Client: The target is the probable transcription termination protein NusA from the TACK group, possibly just one domain of it.
Target sequence: MKKSNASQEGLKVRLTGEDMKHISLFEGFTGAAAIDCIVDGENEAIFIVSPGEGGKIRYSAIRRLEQMIKKPVVVIEYSEDPLQFIRNSLSPAKVLEVKMVEHPDGKRTASVTVSASDRGKAIGRGGRVAQRTRALAKRYHGIDNVHIM
Starting minibinder, 70 residues: MTFEELKKLIRKLSEELAEQFFKGEISFDEFLEKSQELVSKLDNLTVKEMFAINRVQLEVFKETVRRAAQ

In silico complex, binder last:
Amino acid sequence: MKKSNASQEGLKVRLTGEDMKHISLFEGFTGAAAIDCIVDGENEAIFIVSPGEGGKIRYSAIRRLEQMIKKPVVVIEYSEDPLQFIRNSLSPAKVLEVKMVEHPDGKRTASVTVSASDRGKAIGRGGRVAQRTRALAKRYHGIDNVHIM
Amino acid sequence: MTFEELKKLIRKLSEELAEQFFKGEISFDEFLEKSQELVSKLDNLTVKEMFAINRVQLEVFKETVRRAAQ
Repeated sequence: MKKSNASQEGLKVRLTGEDMKHISLFEGFTGAAAIDCIVDGENEAIFIVSPGEGGKIRYSAIRRLEQMIKKPVVVIEYSEDPLQFIRNSLSPAKVLEVKMVEHPDGKRTASVTVSASDRGKAIGRGGRVAQRTRALAKRYHGIDNVHIM
Repeated sequence: MTFEELKKLIRKLSEELAEQFFKGEISFDEFLEKSQELVSKLDNLTVKEMFAINRVQLEVFKETVRRAAQ
């Protein structure tokens, strides 16, 4: 992703050649349209799919993609609704409520209530699921923080 | 220029880069670099608009790879 330009939101989601290679593989294996991917060194490969595309993705296709790129694969369905996107990002954790809180300084926090039994899933090992959710919410919706309770 | 006109322009320019690659005028790596440079000059696009531009570029990329594999 090109990151040195003065432009704001659009620059954050530009595809590199490597992103296009990964998305091409993803779409070939799954048949689902991806709008973005984030592949970071040793971390998982995250594919953001178009609304409505998540249900057509077979587990076996994801497993084959993981074998080819040698990374775990996470699939998250995009939503124009920031709160729905956060729900999607925390799947499979059971989310009971998501609310947006705007602070006096103009920053926005999404306040997420998860079922008690699923709090661990929503946080993830080493906080990785929560961190990922926070990064994606900022990337696509400009949300400054995601607080899981 | 309207956003639809911008999409058509980006598709056209991306396809021209692919043709330069197939004519041997640029390498595949140069095709990728120039494609990224093409969109790096765009500003003031929303995230949704940039998704649409990404789709155009991805479609050209996929067709280019498909042809190159023949």
Structures and binding effects alike are computed here; none of them has been measured.

Client: The first round changes one residue in the binder's helix 3, Phe61 to Ser. What happens?

Consultant: Phe61 to Ser is expected to be a much weaker binder, so the start remains the running best. Phe61 lies against the target's Met20, Lys21 and Ser24, while Ser61 only grazes Met20. The binder's Asp29 gains a salt bridge with target Lys21, and Leu32 now touches Met20 and Lys21, but that doesn't rescue the prediction. Serine is probably too small to replace the lost ring.

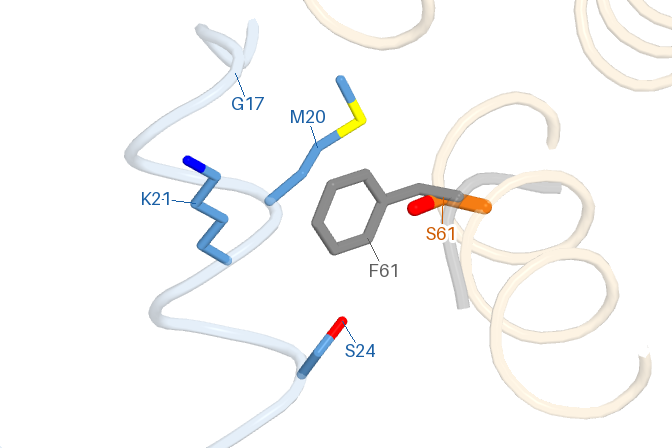
Close-up of Phe61 to Ser, with the old side chain in gray, the new one in orange and target residues Gly17, Met20, Lys21 and Ser24 in blue. These views use one predicted model apiece and draw its polar contacts as dashes; the text counts only contacts that most of the models share.

Client: Next, also in helix 3, comes Gln57 to Phe. Does a large hydrophobic side chain change anything there?

Consultant: Gln57 to Phe leaves predicted affinity about where it was, and the start is kept. Gln57 makes only slight contact with the target's Met20, and Phe57 does no more. The added bulk seems to find little target surface to cover.

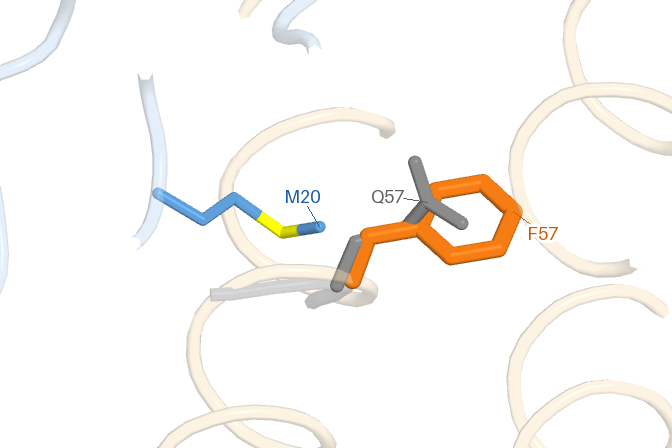
Close-up of Gln57 to Phe beside target residue Met20.

Client: This round pairs two replacements, Ser40 to Gln in helix 2 and Phe61 to Trp in helix 3. How does the pair compare with the running best?

Consultant: Ser40 to Gln with Phe61 to Trp comes out level in silico, so the start still stands. Trp61 keeps all three of Phe61's target neighbours, Met20, Lys21 and Ser24. Ser40 had brushed Leu11 and Arg14, whereas Gln40 has no lasting contact. The binding pose shifts, and the binder's Gln36 loses its contact with target Thr16. Tryptophan, also large and aromatic, appears to be a tolerable stand-in for phenylalanine, at least in this pair.

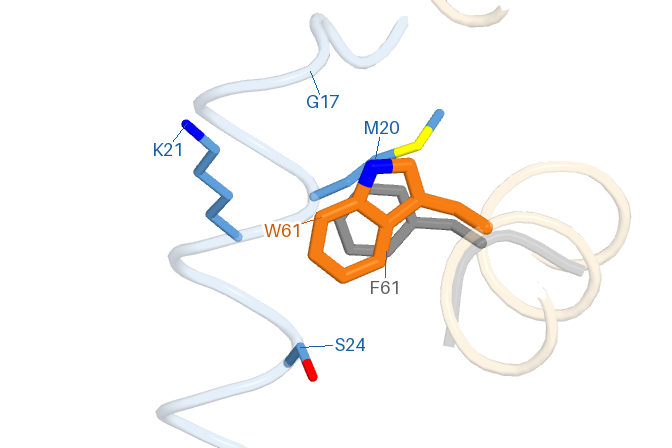
Close-up of Phe61 to Trp, with target residues Gly17, Met20, Lys21 and Ser24.

Client: Another pair: Ser40 to Glu, and Asn54 to Tyr in helix 3. What do the predictions say?

Consultant: Ser40 to Glu with Asn54 to Tyr underperforms the running best in silico, and the start is retained. Asn54's side chain hydrogen-bonds to the backbone of target Val13 and touches Leu15. Tyr54 reaches Val13, Leu15 and Asp36, and hydrogen-bonds to Arg14's backbone. Glu40 merely grazes Val13. The pose moves: binder residues Asn44 and Leu45 gain backbone hydrogen bonds with Leu11, and Val39 meets Val13, while Met50 loses Val13 and Arg14. On balance, these contacts don't explain the drop, and the two replacements can't be separated.

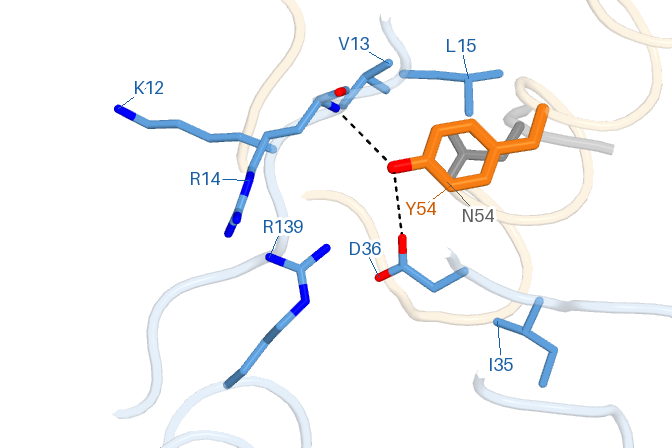
Close-up of Asn54 to Tyr, with target residues Lys12, Val13, Arg14, Leu15, Ile35, Asp36 and Arg139.

Client: Back to position 61, with Phe61 to Asn on its own. Does a polar side chain do the job?

Consultant: With Phe61 to Asn, predicted affinity falls sharply, and the start stays in place. The modelling finds no binding pose it can trust, so there are no new contacts to read. What is at stake is Phe61's contact with target Met20, Lys21 and Ser24. Asparagine is smaller and polar, which probably suits that surface poorly.

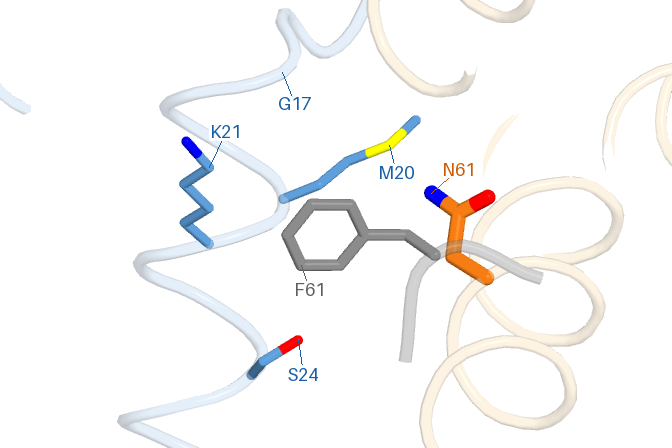
Close-up of Phe61 to Asn, with target residues Gly17, Met20, Lys21 and Ser24.

Client: Now Asn54 to Phe, alone. Is a hydrophobic ring a fair trade for the amide?

Consultant: Asn54 to Phe is predicted to bind far more weakly, and it is not carried forward. Again no reliable pose emerges. Asn54 had offered a side-chain hydrogen bond to Val13's backbone as well as contact with Leu15. Phenylalanine's side chain can't hydrogen-bond in that way, which may be part of the problem.

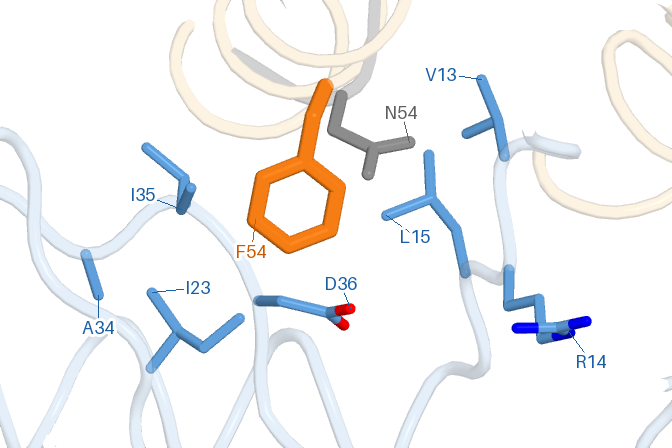
Close-up of Asn54 to Phe, with target residues Val13, Arg14, Leu15, Ile23, Ala34, Ile35 and Asp36.

Client: Two together: Gln36 to Val in helix 2 and Arg55 to Met in helix 3. Which way does this go?

Consultant: Gln36 to Val with Arg55 to Met has a negative predicted effect, so the start remains the running best. Val36 still touches target Thr16, as Gln36 did. Arg55 had a salt bridge with Glu27 and a side-chain hydrogen bond to Ala34's backbone; Met55 has neither and rests on Ile35 instead. Elsewhere, the binder's Leu32 gains Lys21, Leu58 gains Leu15 and Lys62 adds contact with Glu27. Losing arginine's charge opposite Glu27 is a plausible cause, though the pairing leaves that unproven.

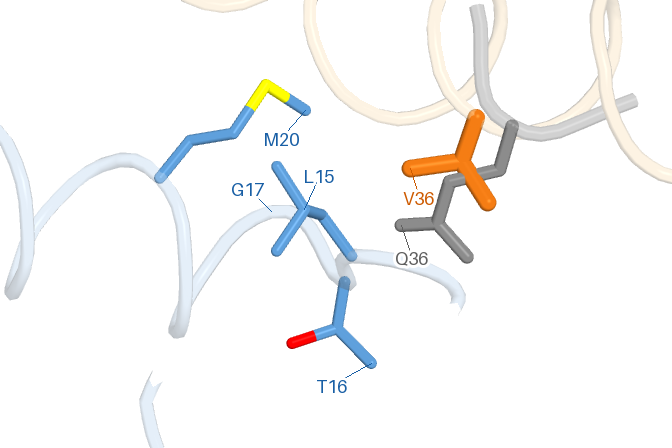
Close-up of Gln36 to Val, with target residues Leu15, Thr16, Gly17 and Met20.

Client: Asn54 to Phe returns, this time with Ser40 to Tyr. Does the partner make a difference?

Consultant: Ser40 to Tyr with Asn54 to Phe is expected to be a much weaker binder, and the start is kept. No dependable pose is found for either new side chain. Phe54 fared just as poorly alone, so Tyr40 offers no visible rescue, but its own effect can't be isolated.

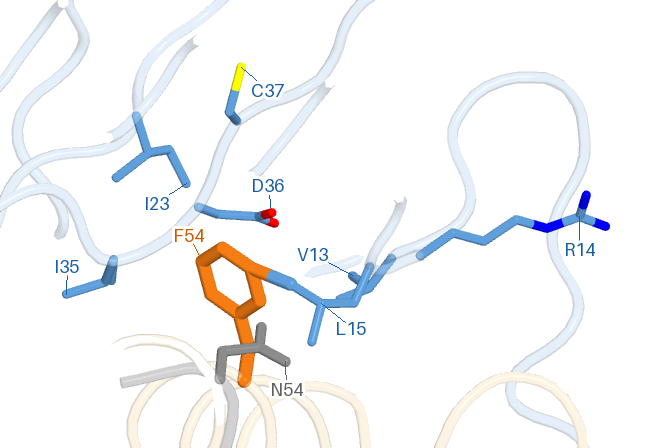
Close-up of Asn54 to Phe in the variant that also carries Ser40 to Tyr, with target residues Val13, Arg14, Leu15, Ile23, Ile35, Asp36 and Cys37.

Client: Next is Phe51 to Leu in helix 3, one hydrophobic residue for another. How does it do?

Consultant: Phe51 to Leu yields weaker predicted binding, and the start holds its place. Oddly, Leu51 touches the same four target residues as Phe51: Val13, Ile35, Tyr78 and Tyr140. Asn54 even gains a hydrogen bond to Ile35's backbone, and Leu58 reaches Leu15. The contact list therefore doesn't account for the loss; the missing aromatic ring is a possible reason.

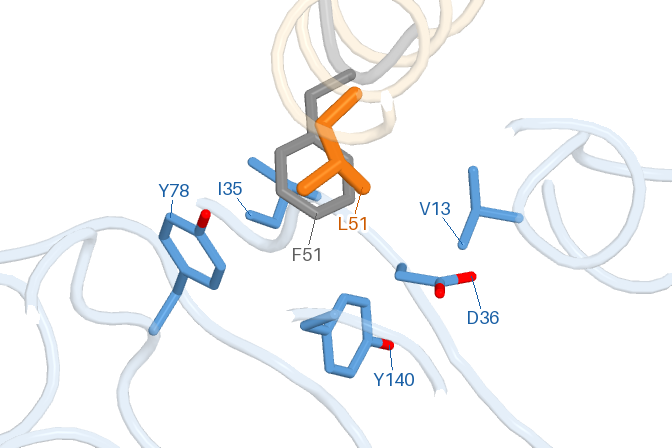
Close-up of Phe51 to Leu, with target residues Val13, Ile35, Asp36, Tyr78 and Tyr140.

Client: Another pair: Leu32 to Gln in helix 2 and Leu58 to Phe in helix 3. What is the result?

Consultant: Leu32 to Gln with Leu58 to Phe is modelled as a weaker binder, leaving the start as the running best. Leu32 sits on target Gly17, while Gln32 only skims Gly17 and Lys21. Phe58 keeps Leu58's contacts with Met20 and Ile23 and adds Ser24 and Glu27. But the pose shifts. Asn54 loses its hydrogen bond to Val13's backbone, Arg55 loses the one to Ala34's, and Met50 leaves Arg14. Val39 gains Val13, and Leu45 and Val47 gain Leu11. The larger Phe58 may force the shift, but Gln32 could contribute too.

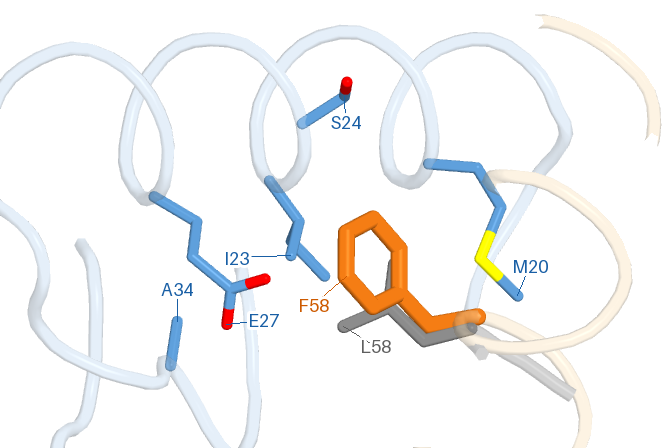
Close-up of Leu58 to Phe, with target residues Met20, Ile23, Ser24, Glu27 and Ala34.

Client: Position 61 again, with Phe61 to Lys. Can a long, charged side chain work here?

Consultant: Phe61 to Lys underperforms by a wide margin in silico, and the start is retained. No trustworthy pose comes out of the modelling. Where Phe61 covers Met20, Lys21 and Ser24, lysine would bring a positive charge close to the target's own Lys21, a likely handicap.

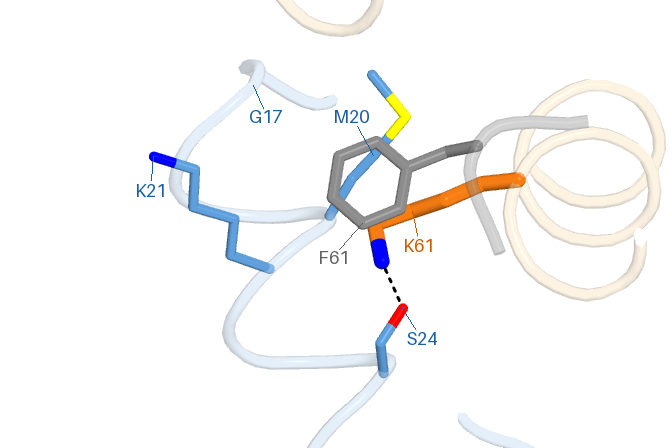
Close-up of Phe61 to Lys, with target residues Gly17, Met20, Lys21 and Ser24.

Client: Now Arg55 to Pro, by itself. What does that do?

Consultant: Arg55 to Pro sends predicted affinity down steeply, and the start remains in use. The model can't place the variant with confidence. Proline can't form Arg55's salt bridge with target Glu27 or its side-chain hydrogen bond to Ala34's backbone. It also tends to disrupt helices, and this position lies within helix 3, so either effect could be to blame.

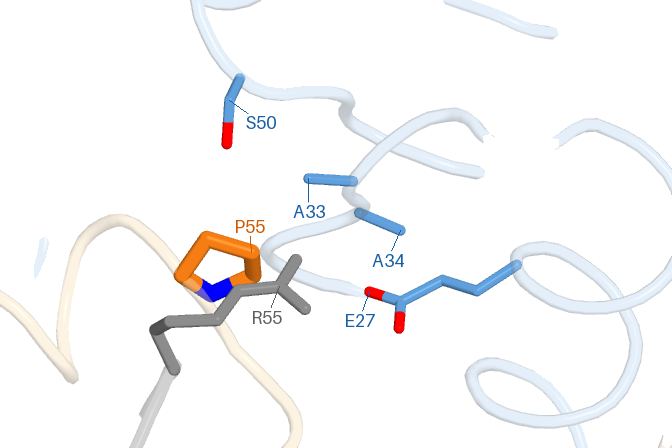
Close-up of Arg55 to Pro, with target residues Glu27, Ala33, Ala34 and Ser50.

Client: Gln36 to Glu is next, in helix 2. The size hardly changes, but the charge does. Does it matter?

Consultant: Gln36 to Glu is expected to be a stronger binder, by a plain margin, and becomes the running best. Glu36 keeps Gln36's contact with target Thr16 and adds a side-chain hydrogen bond to Gly17's backbone. That extra bond is the likeliest reason for the gain.

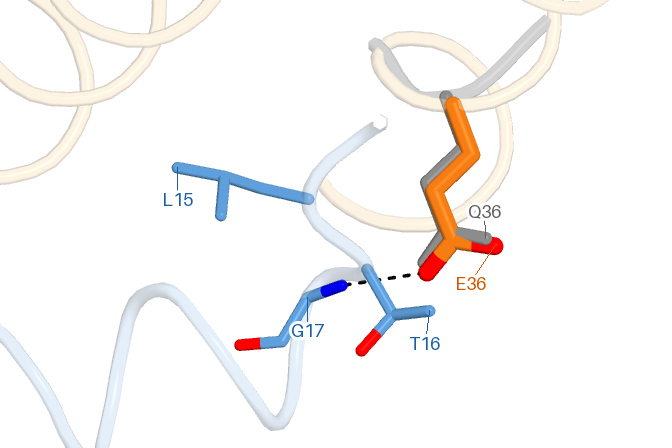
Close-up of Gln36 to Glu, with target residues Leu15, Thr16 and Gly17.

Client: Building on the Glu36 version, this round joins Met50 to Asn and Leu58 to Val, both in helix 3. Better or worse?

Consultant: Met50 to Asn with Leu58 to Val outperforms the Glu36 version in silico, again plainly, and both replacements are carried forward. Met50 had rested on Val13 and Arg14; Asn50 instead hydrogen-bonds to Arg14. Val58 keeps Ile23 but gives up Leu58's contact with Met20. Ser40 gains a backbone hydrogen bond to Lys12, and Asn54's side chain now bonds to Ile35's backbone. Asn50's new polar contact may help, but the credit belongs to the pair.

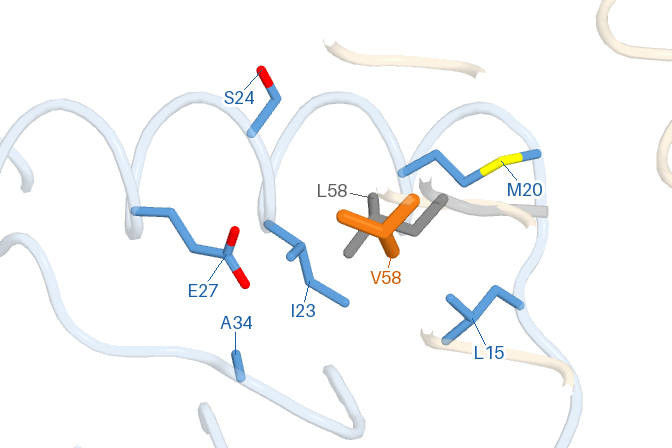
Close-up of Leu58 to Val, with target residues Leu15, Met20, Ile23, Ser24, Glu27 and Ala34.

Client: On that new background, Asn54 to Val and Phe61 to Leu go in together. How do they fare?

Consultant: Asn54 to Val with Phe61 to Leu is predicted to bind much more weakly, so the running best is unchanged. Val54 touches Leu15 and Ile35 but loses Asn54's hydrogen bond to Ile35's backbone. Leu61 keeps Met20 and loses Lys21 and Ser24. Backbone hydrogen bonds also vanish: Val39 and Leu42 to Arg14, and Ser40 to Lys12. The gains, Leu32 on Lys21, Val39 on Val13 and an Asn44 backbone bond with Leu11, don't compensate. Both new side chains give up contacts, so the blame can't be divided.

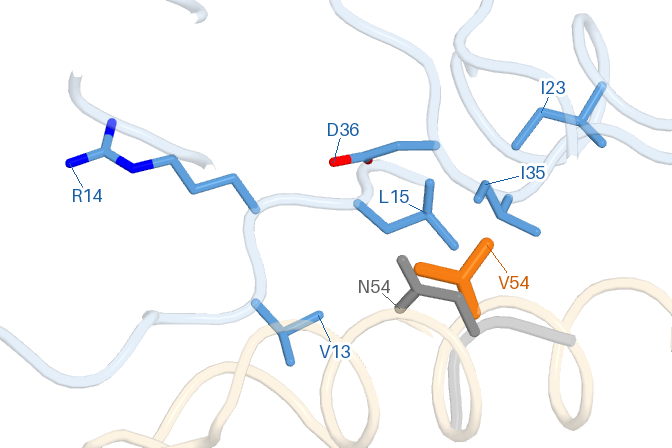
Close-up of Asn54 to Val, with target residues Val13, Arg14, Leu15, Ile23, Ile35 and Asp36.

Client: A small one in helix 2: Ser35 to Ala. Is there any effect?

Consultant: Ser35 to Ala has essentially no predicted effect, and the running best stays as it is. Both side chains just graze target Met20, although Gln57 now makes firmer contact with that residue. With so little interface at position 35, a neutral result is unsurprising.

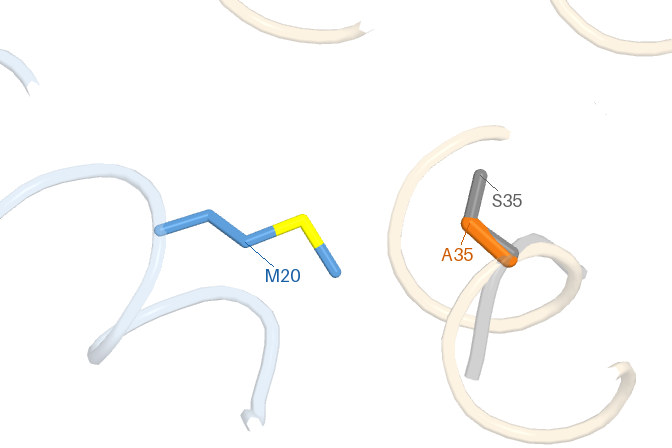
Close-up of Ser35 to Ala beside target residue Met20.

Client: Now Phe51 to Tyr along with Val58 to Arg, both in helix 3. What is expected?

Consultant: Phe51 to Tyr with Val58 to Arg is expected to be a far weaker binder, and neither is adopted. No credible pose is found, so the new contacts are unknown. Phe51 had touched Val13, Ile35, Tyr78 and Tyr140, and Val58 had touched Ile23. Putting arginine's charge beside hydrophobic Ile23 looks unfavorable, but Tyr51's share remains open.

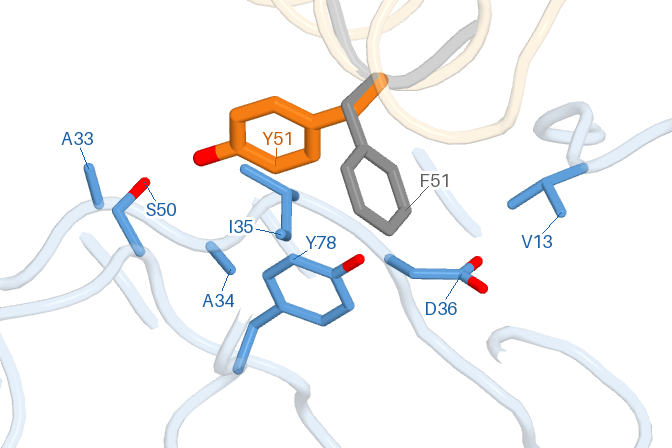
Close-up of Phe51 to Tyr, with the variant laid onto the earlier design's pose and target residues Val13, Ala33, Ala34, Ile35, Asp36, Ser50 and Tyr78.

Client: And Asn44 to Gln, in the loop after helix 2, with Val58 to Thr in helix 3?

Consultant: Asn44 to Gln with Val58 to Thr lowers predicted affinity, and the running best is kept. Thr58 still touches target Ile23, as Val58 did. Asn44 had lightly brushed Glu9, and Gln44 has no stable contact. Those differences are too small to explain the result. Threonine's added polarity beside Ile23 might count against it, but the pair hides which replacement matters.

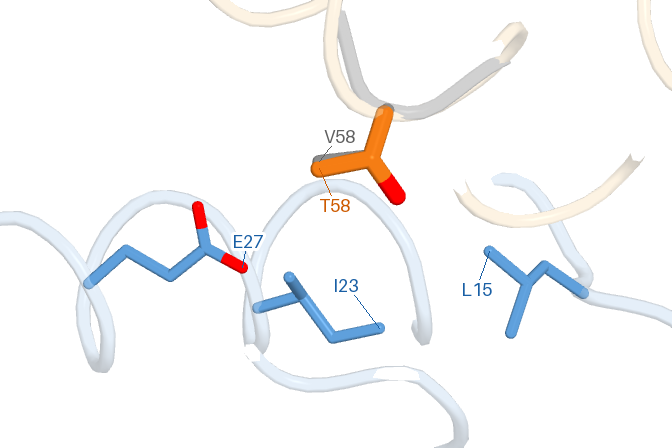
Close-up of Val58 to Thr, with target residues Leu15, Ile23 and Glu27.

Client: Which design is the overall best, then?

Consultant: It is the one carrying Gln36 to Glu, Met50 to Asn and Leu58 to Val, and its predicted binding is much stronger than the start's.
Best design: MTFEELKKLIRKLSEELAEQFFKGEISFDEFLEKSEELVSKLDNLTVKENFAINRVQVEVFKETVRRAAQ

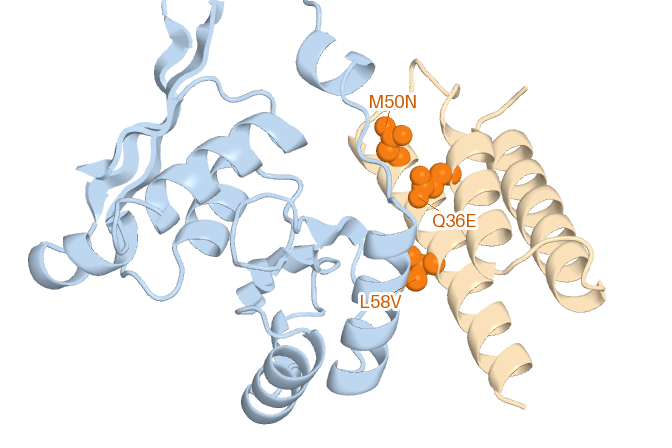
The whole final complex, with the target in pale blue, the binder in pale orange and the side chains that differ from the start as orange spheres.

Client: What does this target want from a binder?

Consultant: The predictions favor a helix 3 that combines aromatic anchors with well-placed polar groups. Position 61 wants a large aromatic over Met20, Lys21 and Ser24. Phe serves, and Trp held level in a pair; Ser, Asn and Lys each fail alone, and Leu failed alongside Val54. Position 51 favors Phe among Val13, Ile35, Tyr78 and Tyr140, since Leu is weaker; Tyr was tried only with Arg58.

At 54, keep Asn, whose side chain bonds to the target's backbone. Phe fails there alone, while Tyr and Val lost ground only in pairs. At 55, keep Arg to face Glu27 and Ala34. Pro is strongly disfavored, and Met did worse in a pair.

At 36, Glu is favored for its bond to Gly17's backbone. Asn50 and Val58 are favored together, with their separate merits unknown. Near Ile23, position 58 seems to suit a modest hydrophobic side chain: Phe, Arg and Thr all lost ground, though each had a partner. Lys48 and Lys62, which pair with Glu80 and Glu27, were never varied, but the modelled salt bridges argue for keeping them.

Positions 35 and 57 look permissive, so little gain is expected there. Above all, avoid shrinking or charging position 61, stripping the polar groups from 54 and 55, or placing proline at 55.